A phenylalanine in a loop of the target, a CASTOR ACT domain-containing protein from Schizophyllaceae, is our landmark. It lies in a site formed largely by that loop and the proline-rich start of the chain.

The target sequence is: MPPPSDHPCLHLQAVDVPFYTVKYDPADGVPPWVSERLVQNSKQFFSVTKTYDEISVAFEDFEGVPDISKAEEWRAIKIAGPMEFGEHLVGVVSEFTEALKKAKIGVYVVSTWNTDWILIPAAKFQEAQVALKSDGWRFKE

The starting design, an 85-residue minibinder, is: MTLEEYIAELQSLAEWAARWASGRELELTEEVREGNVVTLTLSLETEEEVYVLTATAIYEIDENGNAEPVRQRFDYSERPSPAAQ

This is the structural model for those sequences.
């Protein structure tokens, strides 16, 4: 079942600005623009994940991003929070993504300690919001 | 919102979390306040199982006297009822 839409922490927050994703080969190392952006004093979204197989970067648009790094354009939706779920409390993100799955909208998920960020293809952002509202989710402001 | 209004909303959220986790309606059985931390315990004991949802919130009182959540954590567990041994 969808969460109660009246509780402010369960409302959705649409972040309607351009986000991009790009990946790099770990063998090539972290590109200088990535490391430089990571250490800058900015409140804009910037996420770098290094795994055995890739360096994955998800980021909000900013001046100085190499054009080649803007291949996939997204927008973001997050659950307002703050909310943390211990073990045995699974599936809240699944409920959110299930609504988008029913609408056949693919997503890119960036999980942090405090919350999940759901990136949605820019071309489907309005459709995604309609689908979420139809499934019973409420948006902040 | 006042601290009391915030705690009422936290209880409502905890009740939702309990239904999500257990499929059952758990009742508030304990509220503990220490400093800027509130802990709510929702539980239901049947003949076979005890269902427990704990909501732990850290809050701040802002300059206008309003309670603001800083951190809210929900933990769920089930355990055999003492009566069932």
């Amino acid at each position: 079942m969808p969460p109660p839409s009246d509780h402010p922490c369960l409302h959705l927050q649409a972040v309607d600005v351009p986000f991009y994703t790009v990946k790099y080969d770990p063998a090539d190392g972290v590109p200088p623009w990535v490391s430089e952006r990571l250490v800058q004093n900015s409140k804009q979204f910037f996420s770098v994940t290094k795994t055995y197989d890739e360096i994955s970067v998800a980021f909000e648009d900013f001046e100085g991003v190499p054009d080649i790094s803007k291949a996939e354009e997204w927008r973001a939706i997050k659950i307002a929070g703050p909310m943390e779920f211990g073990e045995h409390l699974v599936g809240v993100v699944s409920e959110f993504t299930e609504a988008l799955k029913k609408a056949k909208i693919g997503v890119y998920v960036v999980s942090t300690w405090n919350t999940d960020w759901i990136l949605i293809p820019a071309a489907k952002f309005q459709e995604a919001q309609v689908a979420l509202k139809s499934d019973g989710w409420r948006f902040k402001e | 919102m006042t601290l009391e209004e915030y705690i009422a909303e936290l209880q409502s959220l905890a009740e939702w979390a309990a239904r999500w986790a257990s499929g059952r309606e758990l009742e508030l059985t304990e509220e503990v306040r220490e400093g800027n931390v509130v802990t709510l315990t929702l539980s239901l004991e049947t003949e076979e199982e005890v269902y427990v949802l704990t909501a732990t919130a850290i809050y701040e009182i802002d300059e206008n006297g309003n309670a603001e959540p800083v951190r809210q954590r929900f933990d769920y567990s089930e355990r055999p009822s003492p009566a069932a041994q």

Every structure and verdict here comes from computer prediction, and none from experiment.

The landmark is target Phe85. From the binder's first helix, Trp16 rests against it, Leu13 meets target His7, Leu10 and Met83, and Trp20 reaches target Val90 to Val92 and Glu95. On the binder's fourth strand, Gln72 and Phe74 hydrogen-bond to the backbone of the target loop, while Arg71 forms a salt bridge with target Glu84. Substitutions are always in the binder, and each candidate is built on and compared with the reference, the best design so far.

The p.Tyr6Phe mutant should bind the target about as well as the reference. It removes a hydroxyl from the first helix, and neither ring makes steady contact with the target. A salt bridge appears between binder Arg73 and target Glu84, but the reference stays.

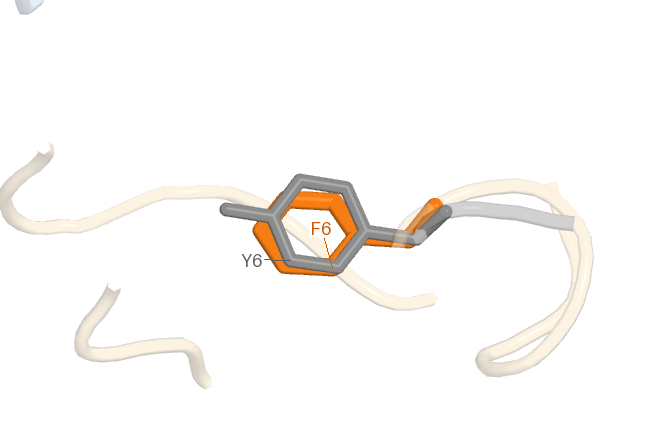
The p.Tyr6Phe substitution, with the old side chain gray and the new one orange; target residues, blue in these close-ups, are too distant to be drawn here. These views use one predicted model apiece and draw its polar contacts as dashes; the text goes by what most predictions agree on, which may be fewer bonds.

For predicted binding, p.Leu44Glu is neutral. This second-strand position has no lasting contact with the target as either leucine or glutamate, which probably explains why the added charge matters little. It is not kept.

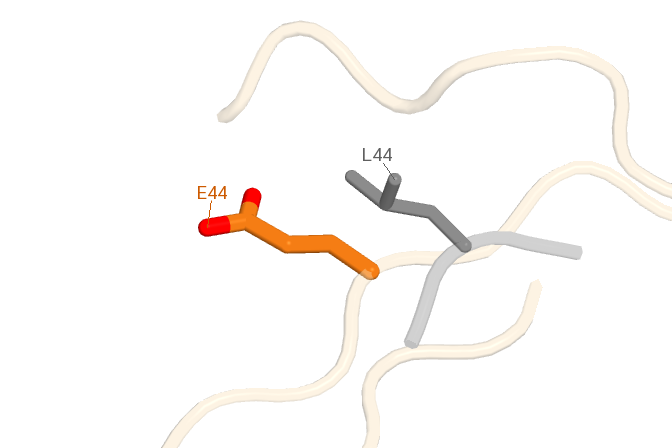
The p.Leu44Glu substitution, with no target residue near enough to draw.

It seems that p.Ala21Leu, placed in the reference, is unfavorable to predicted binding. Ala21, in the first helix, sits against target Leu89, and with leucine the model cannot place the binder confidently. The spot may be too tight for a branched side chain, so alanine stays.

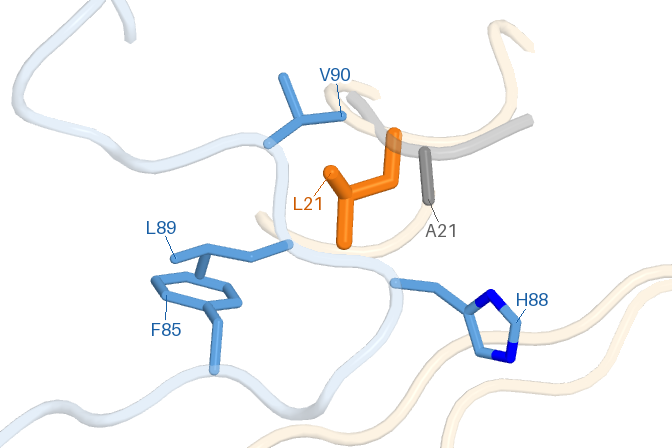
The p.Ala21Leu substitution beside target Phe85, His88, Leu89 and Val90.

Per the model, binding after p.Glu9Lys with p.Leu13Met moves downward. In the reference helix, Glu9 only grazes target His7, while Leu13 nestles against target His7, Leu10 and Met83. The candidate has no reliable placement and is dropped. Either the charge reversal or the more flexible methionine could be responsible.

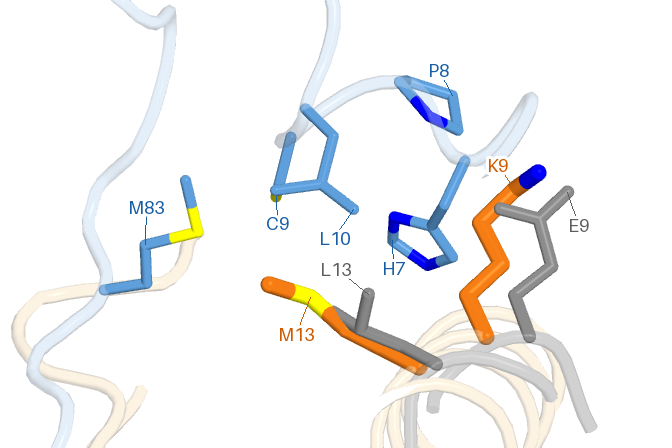
The p.Leu13Met and p.Glu9Lys substitutions near target His7, Leu10 and Met83.

The predicted affinity conferred by p.Ser12Asn, p.Leu13Phe and p.Glu49Met roughly equals that of the reference. Phe13 keeps the leucine's partners and adds target Pro3 and Phe85, while positions 12 and 49 stay out of steady contact. Binder Tyr6 gains target Pro8, but Trp16 loses target Leu10 and Pro69 loses target Pro82. Gains and losses may cancel, and the reference stands.

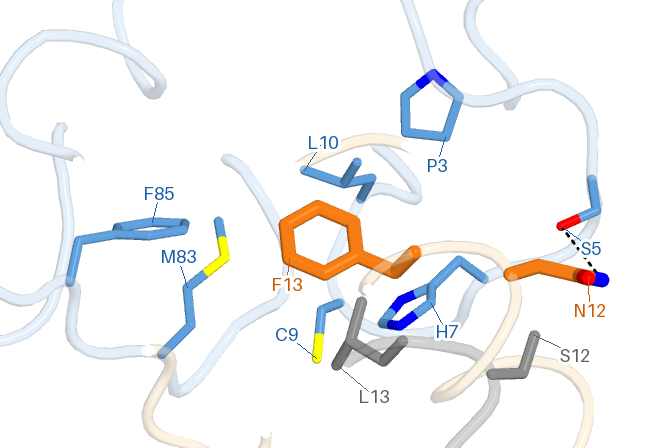
The p.Leu13Phe and p.Ser12Asn substitutions near target Pro3, Ser5, His7, Met83 and Phe85.

With p.Tyr6Phe and p.Glu25Asp, the binder is likely on par with the reference in predicted affinity. Neither the helix position nor the shortened acid, which lies in a loop, engages the target steadily. Binder Arg73 again pairs with target Glu84, and nothing is carried forward.

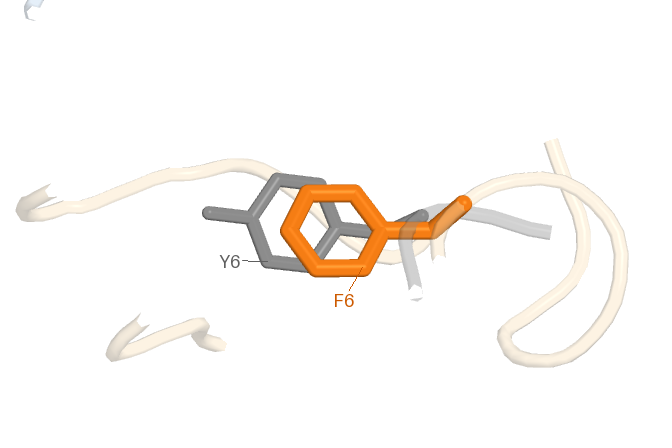
The p.Tyr6Phe substitution, with no target residue within drawing range.

The mutant combining p.Tyr6Phe, p.Ser12Asn and p.Leu13Phe should bind the target far more avidly than the reference, and it takes over that role. Phe6 now lies against target His7 and Pro8, and Asn12 against target Ser5. Phe13 spans target Pro3, Cys9, Leu10, Met83 and Phe85, a largely nonpolar patch that suits a broad ring. Binder Glu9 also gains hydrogen bonds to target Ser5, and Met1 reaches target Pro8.

Notice that each substitution has already appeared in a neutral candidate. They may cooperate to hold the start of the target chain along the helix, although the absence of p.Glu49Met could also matter.

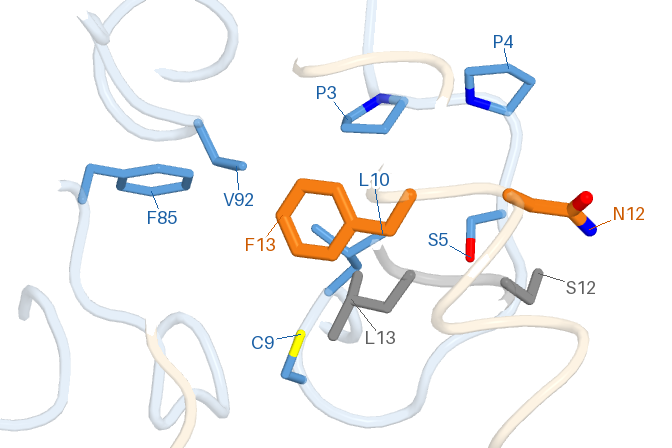
The p.Leu13Phe and p.Ser12Asn substitutions among target Pro3, Ser5, Cys9, Leu10 and Phe85.

For predicted binding, the set p.Phe6Lys, p.Phe13Gln and p.Arg73His is severely detrimental. Polar side chains replace the rings facing target Pro8 and the Phe85 patch, and the fourth strand loses an arginine paired with target Glu84. No dependable complex emerges, the blame cannot be divided, and the set is discarded.

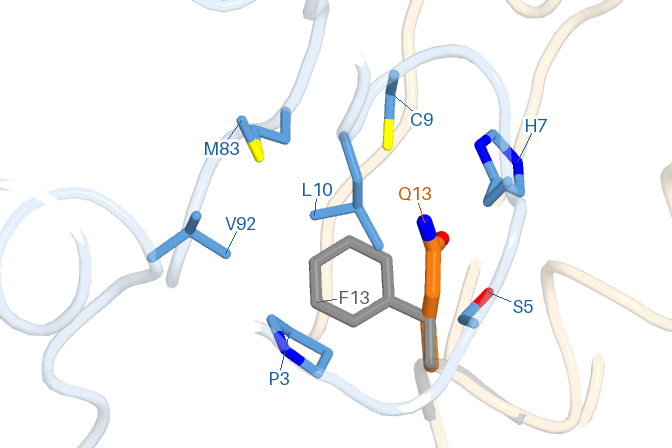
The p.Phe13Gln substitution, laid onto the earlier design's pose, near target Pro3, Cys9, Leu10 and Met83.

It seems that p.Trp20Gln with p.Glu25Asp is favorable to predicted binding, and this candidate becomes the reference. Trp20, in the first helix, leans on target Leu89, whereas Gln20 has no steady partner and binder Leu53, on the third strand, now meets Leu89. Position 25 remains out of contact. Removing the bulky indole may let the surfaces settle together, but neither substitution is tested alone.

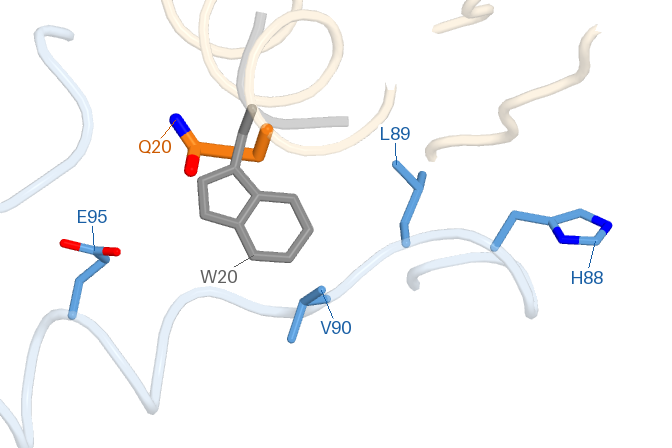
The p.Trp20Gln substitution near target His88, Leu89, Val90 and Glu95.

Per the model, binding after p.Met1Val, p.Phe6Thr and p.Asp75His moves sharply downward. In the reference, Met1 and Phe6 both cover target Pro8, Phe6 also meets target His7, and Asp75 on the fourth strand merely brushes target Gly86 and Leu89. The candidate cannot be positioned with confidence and is set aside. Shorter side chains may leave Pro8 uncovered, though the histidine could contribute.

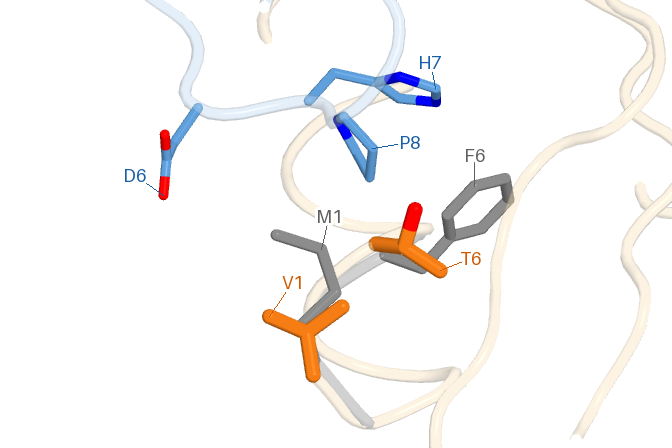
The p.Phe6Thr and p.Met1Val substitutions, laid onto the earlier design's pose, beside target Asp6, His7 and Pro8.

The predicted affinity conferred by p.Pro69Asp trails that of the reference by a wide margin. Pro69, on the fourth strand, fits against target His7 and Pro82, and aspartate leaves the binding mode uncertain. A carboxylate is probably a poor substitute for a compact nonpolar ring here, and the backbone also loses proline's rigidity. Proline stays.

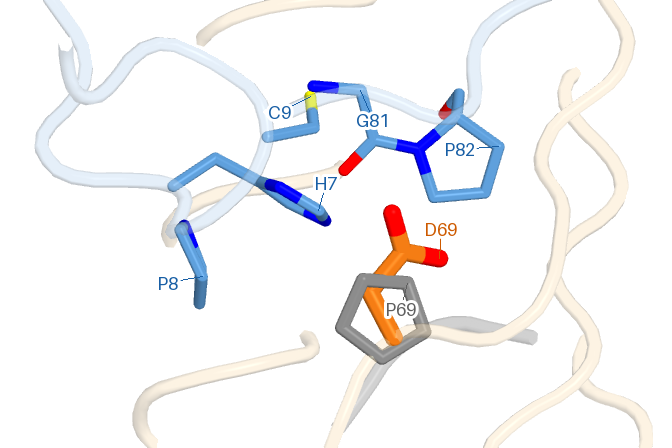
The p.Pro69Asp substitution, laid onto the earlier design's pose, near target His7, Gly81 and Pro82.

With p.Phe6Arg, p.Arg71Leu and p.Tyr76Trp, we likely have a much poorer binder than the reference, according to the prediction. These substitutions put a charge beside target His7 and Pro8, remove a salt bridge to target Glu84, and enlarge the ring against target His88 and Leu89. Any of them might explain why no convincing complex forms, and none is kept.

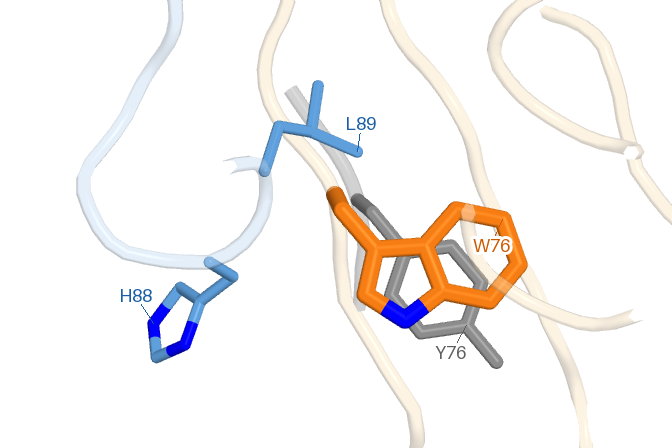
The p.Tyr76Trp substitution beside target His88 and Leu89.

The p.Phe6Trp mutant should bind the target much less avidly than the reference. Tryptophan retains target His7 and Pro8 and even adds Cys9, but binder Glu9 loses its hydrogen bonds to target Ser5 and Asp6. The larger ring may push this stretch of the target out of line, so more packing need not mean a better fit. Phe6 remains.

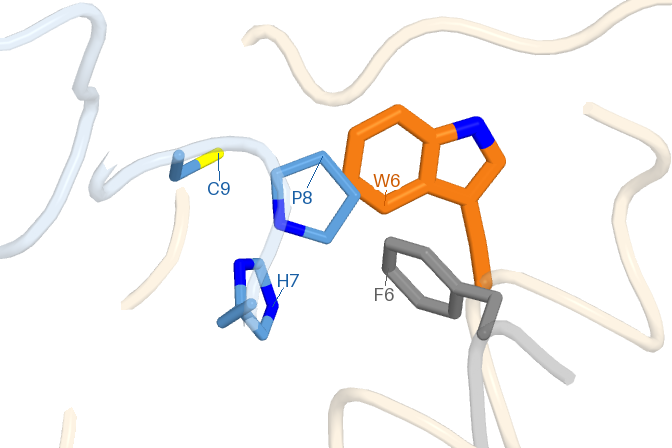
The p.Phe6Trp substitution beside target His7, Pro8 and Cys9.

For predicted binding, p.Glu9Tyr with p.Phe74Tyr is strongly detrimental. The first removes the carboxylate that hydrogen-bonds to target Ser5 and Asp6. The second adds a hydroxyl to the ring resting on target Phe85, where it may lack a partner. The model finds no trustworthy arrangement, the two effects cannot be separated, and both are dropped.

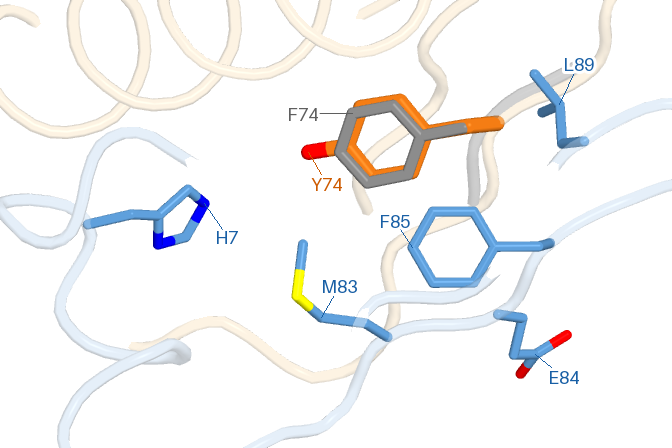
The p.Phe74Tyr substitution near target His7, Met83, Glu84, Phe85 and Leu89.

It seems that p.Ala17Leu, placed in the reference, is favorable to predicted binding. Ala17, in the first helix, scarcely reaches target Leu89, whereas leucine extends to target Phe85 and probably fills a nonpolar gap. The gain comes even though binder Arg73 loses its salt bridge to target Glu84. This candidate is the new reference.

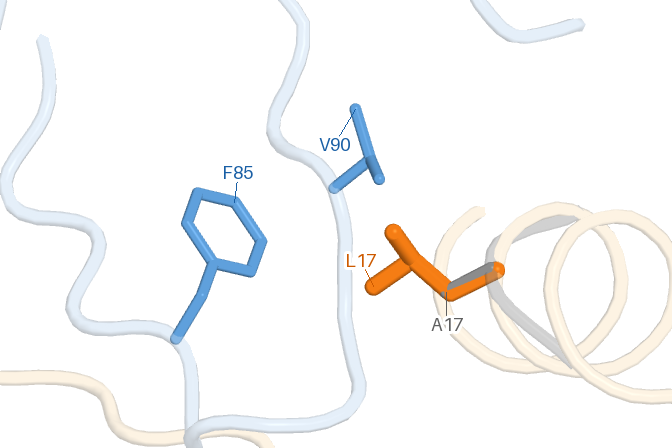
The p.Ala17Leu substitution beside target Phe85 and Val90.

Per the model, binding after p.Phe13Val with p.Phe74Thr moves steeply downward. Both rings touch target Phe85, and Phe13 also covers target Pro3, Cys9, Leu10, Met83 and Val92. With small side chains in their place, the binder has no assured position, plausibly because the center of the interface is hollowed out. The reference is retained.

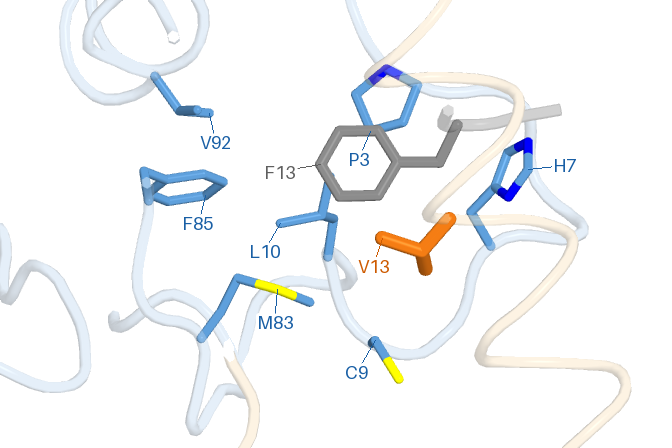
The p.Phe13Val substitution among target Pro3, Leu10, Met83, Phe85 and Val92.

The predicted affinity conferred by p.Glu9Trp falls far short of the reference's. Tryptophan hydrogen-bonds to target Pro4 and Asp6 and spreads onto target Cys9 and Leu10, but the bonds to target Ser5 disappear. Binder Asn12 also loses Ser5, and Met1 slips from target Pro8 to His7. The new contacts apparently cannot replace the old arrangement, so Glu9 stays.

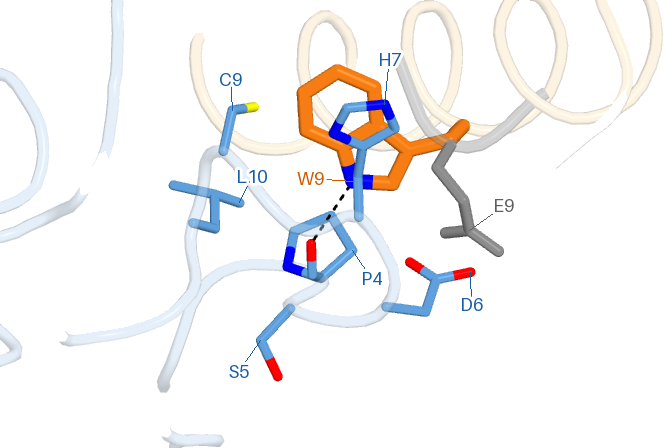
The p.Glu9Trp substitution near target Pro4, Ser5, Asp6, His7, Cys9 and Leu10.

With p.Phe6Met, p.Asn12Gln and p.Gln72Glu, the prediction is for a much poorer binder than the reference. Met6 only skims target His7 and gives up Pro8, and Gln12 hardly reaches target Ser5. Glu72 keeps the backbone pairing with target Glu84 but loses the hydrogen bond to the backbone of target Pro82, as expected when an amide donor becomes a carboxylate. No single loss can be blamed, and the set is rejected.

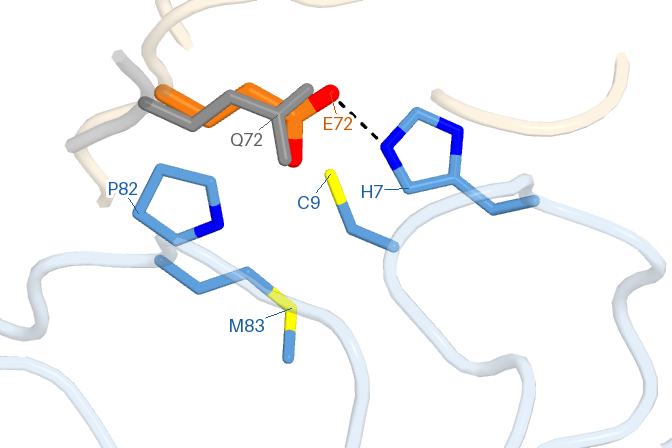
The p.Gln72Glu substitution near target His7, Cys9, Pro82 and Met83.

The mutant carrying p.Glu9Leu and p.Leu53Phe should bind the target far less avidly than the reference, which stays. Leu9 still touches target Asp6 and His7, but the hydrogen bonds to target Ser5 and Asp6 are gone. Phe53 meets target Leu89 as leucine does, while binder Phe13 loses target Phe85. The drop fits a need for glutamate at position 9, although the larger ring at 53 may share the cost.

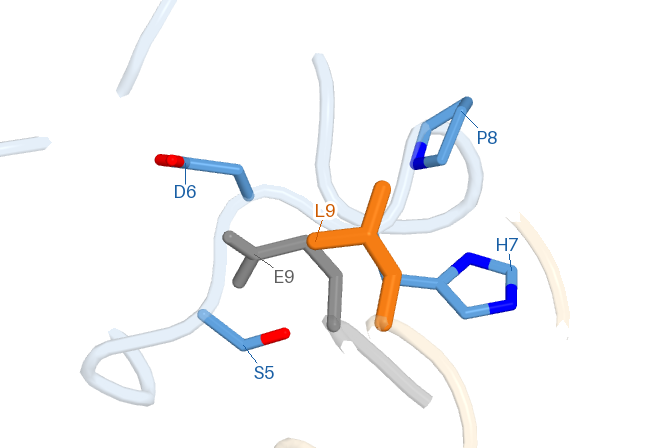
The p.Glu9Leu substitution beside target Ser5, Asp6, His7 and Pro8.

The best design overall carries p.Tyr6Phe, p.Ser12Asn, p.Leu13Phe, p.Ala17Leu, p.Trp20Gln and p.Glu25Asp. It is predicted to bind far better than the start, with a confidently modelled interface.

Its sequence is: MTLEEFIAELQNFAEWLARQASGRDLELTEEVREGNVVTLTLSLETEEEVYVLTATAIYEIDENGNAEPVRQRFDYSERPSPAAQ

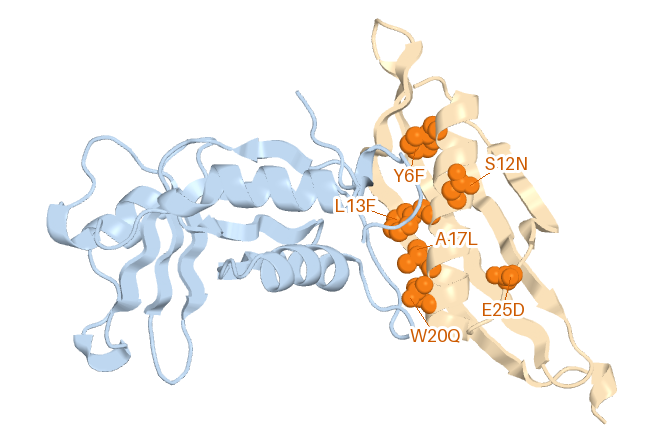
The final complex, with the target pale blue, the binder pale orange and the side chains that differ from the start as orange spheres.

What does this target want from a binder? The predictions favor a nonpolar center around target Phe85, supplied by binder Phe13, Leu17 and Phe74, with Trp16 alongside on target Pro3 and Pro4. Along the start of the target chain, they favor Phe6 against His7 and Pro8, the Glu9 carboxylate bonding to Ser5 and Asp6, and Asn12 beside Ser5. Along the target loop, the favored design keeps the compact Pro69 on Pro82, the backbone pairing through Gln72 and Phe74, a positive Arg71 at Glu84, and Leu53 and Tyr76 on Leu89. Position 20 can do without its large ring.

Single substitutions argue against tryptophan at binder positions 6 and 9, aspartate at 69 and, in the starting design, leucine at 21. Combined substitutions suggest, less firmly, avoiding small or polar replacements for the phenylalanines at 6, 13 and 74. Added bulk is favored where it appears to fill a nonpolar gap, and disfavored where it costs the hydrogen bonds to target Ser5.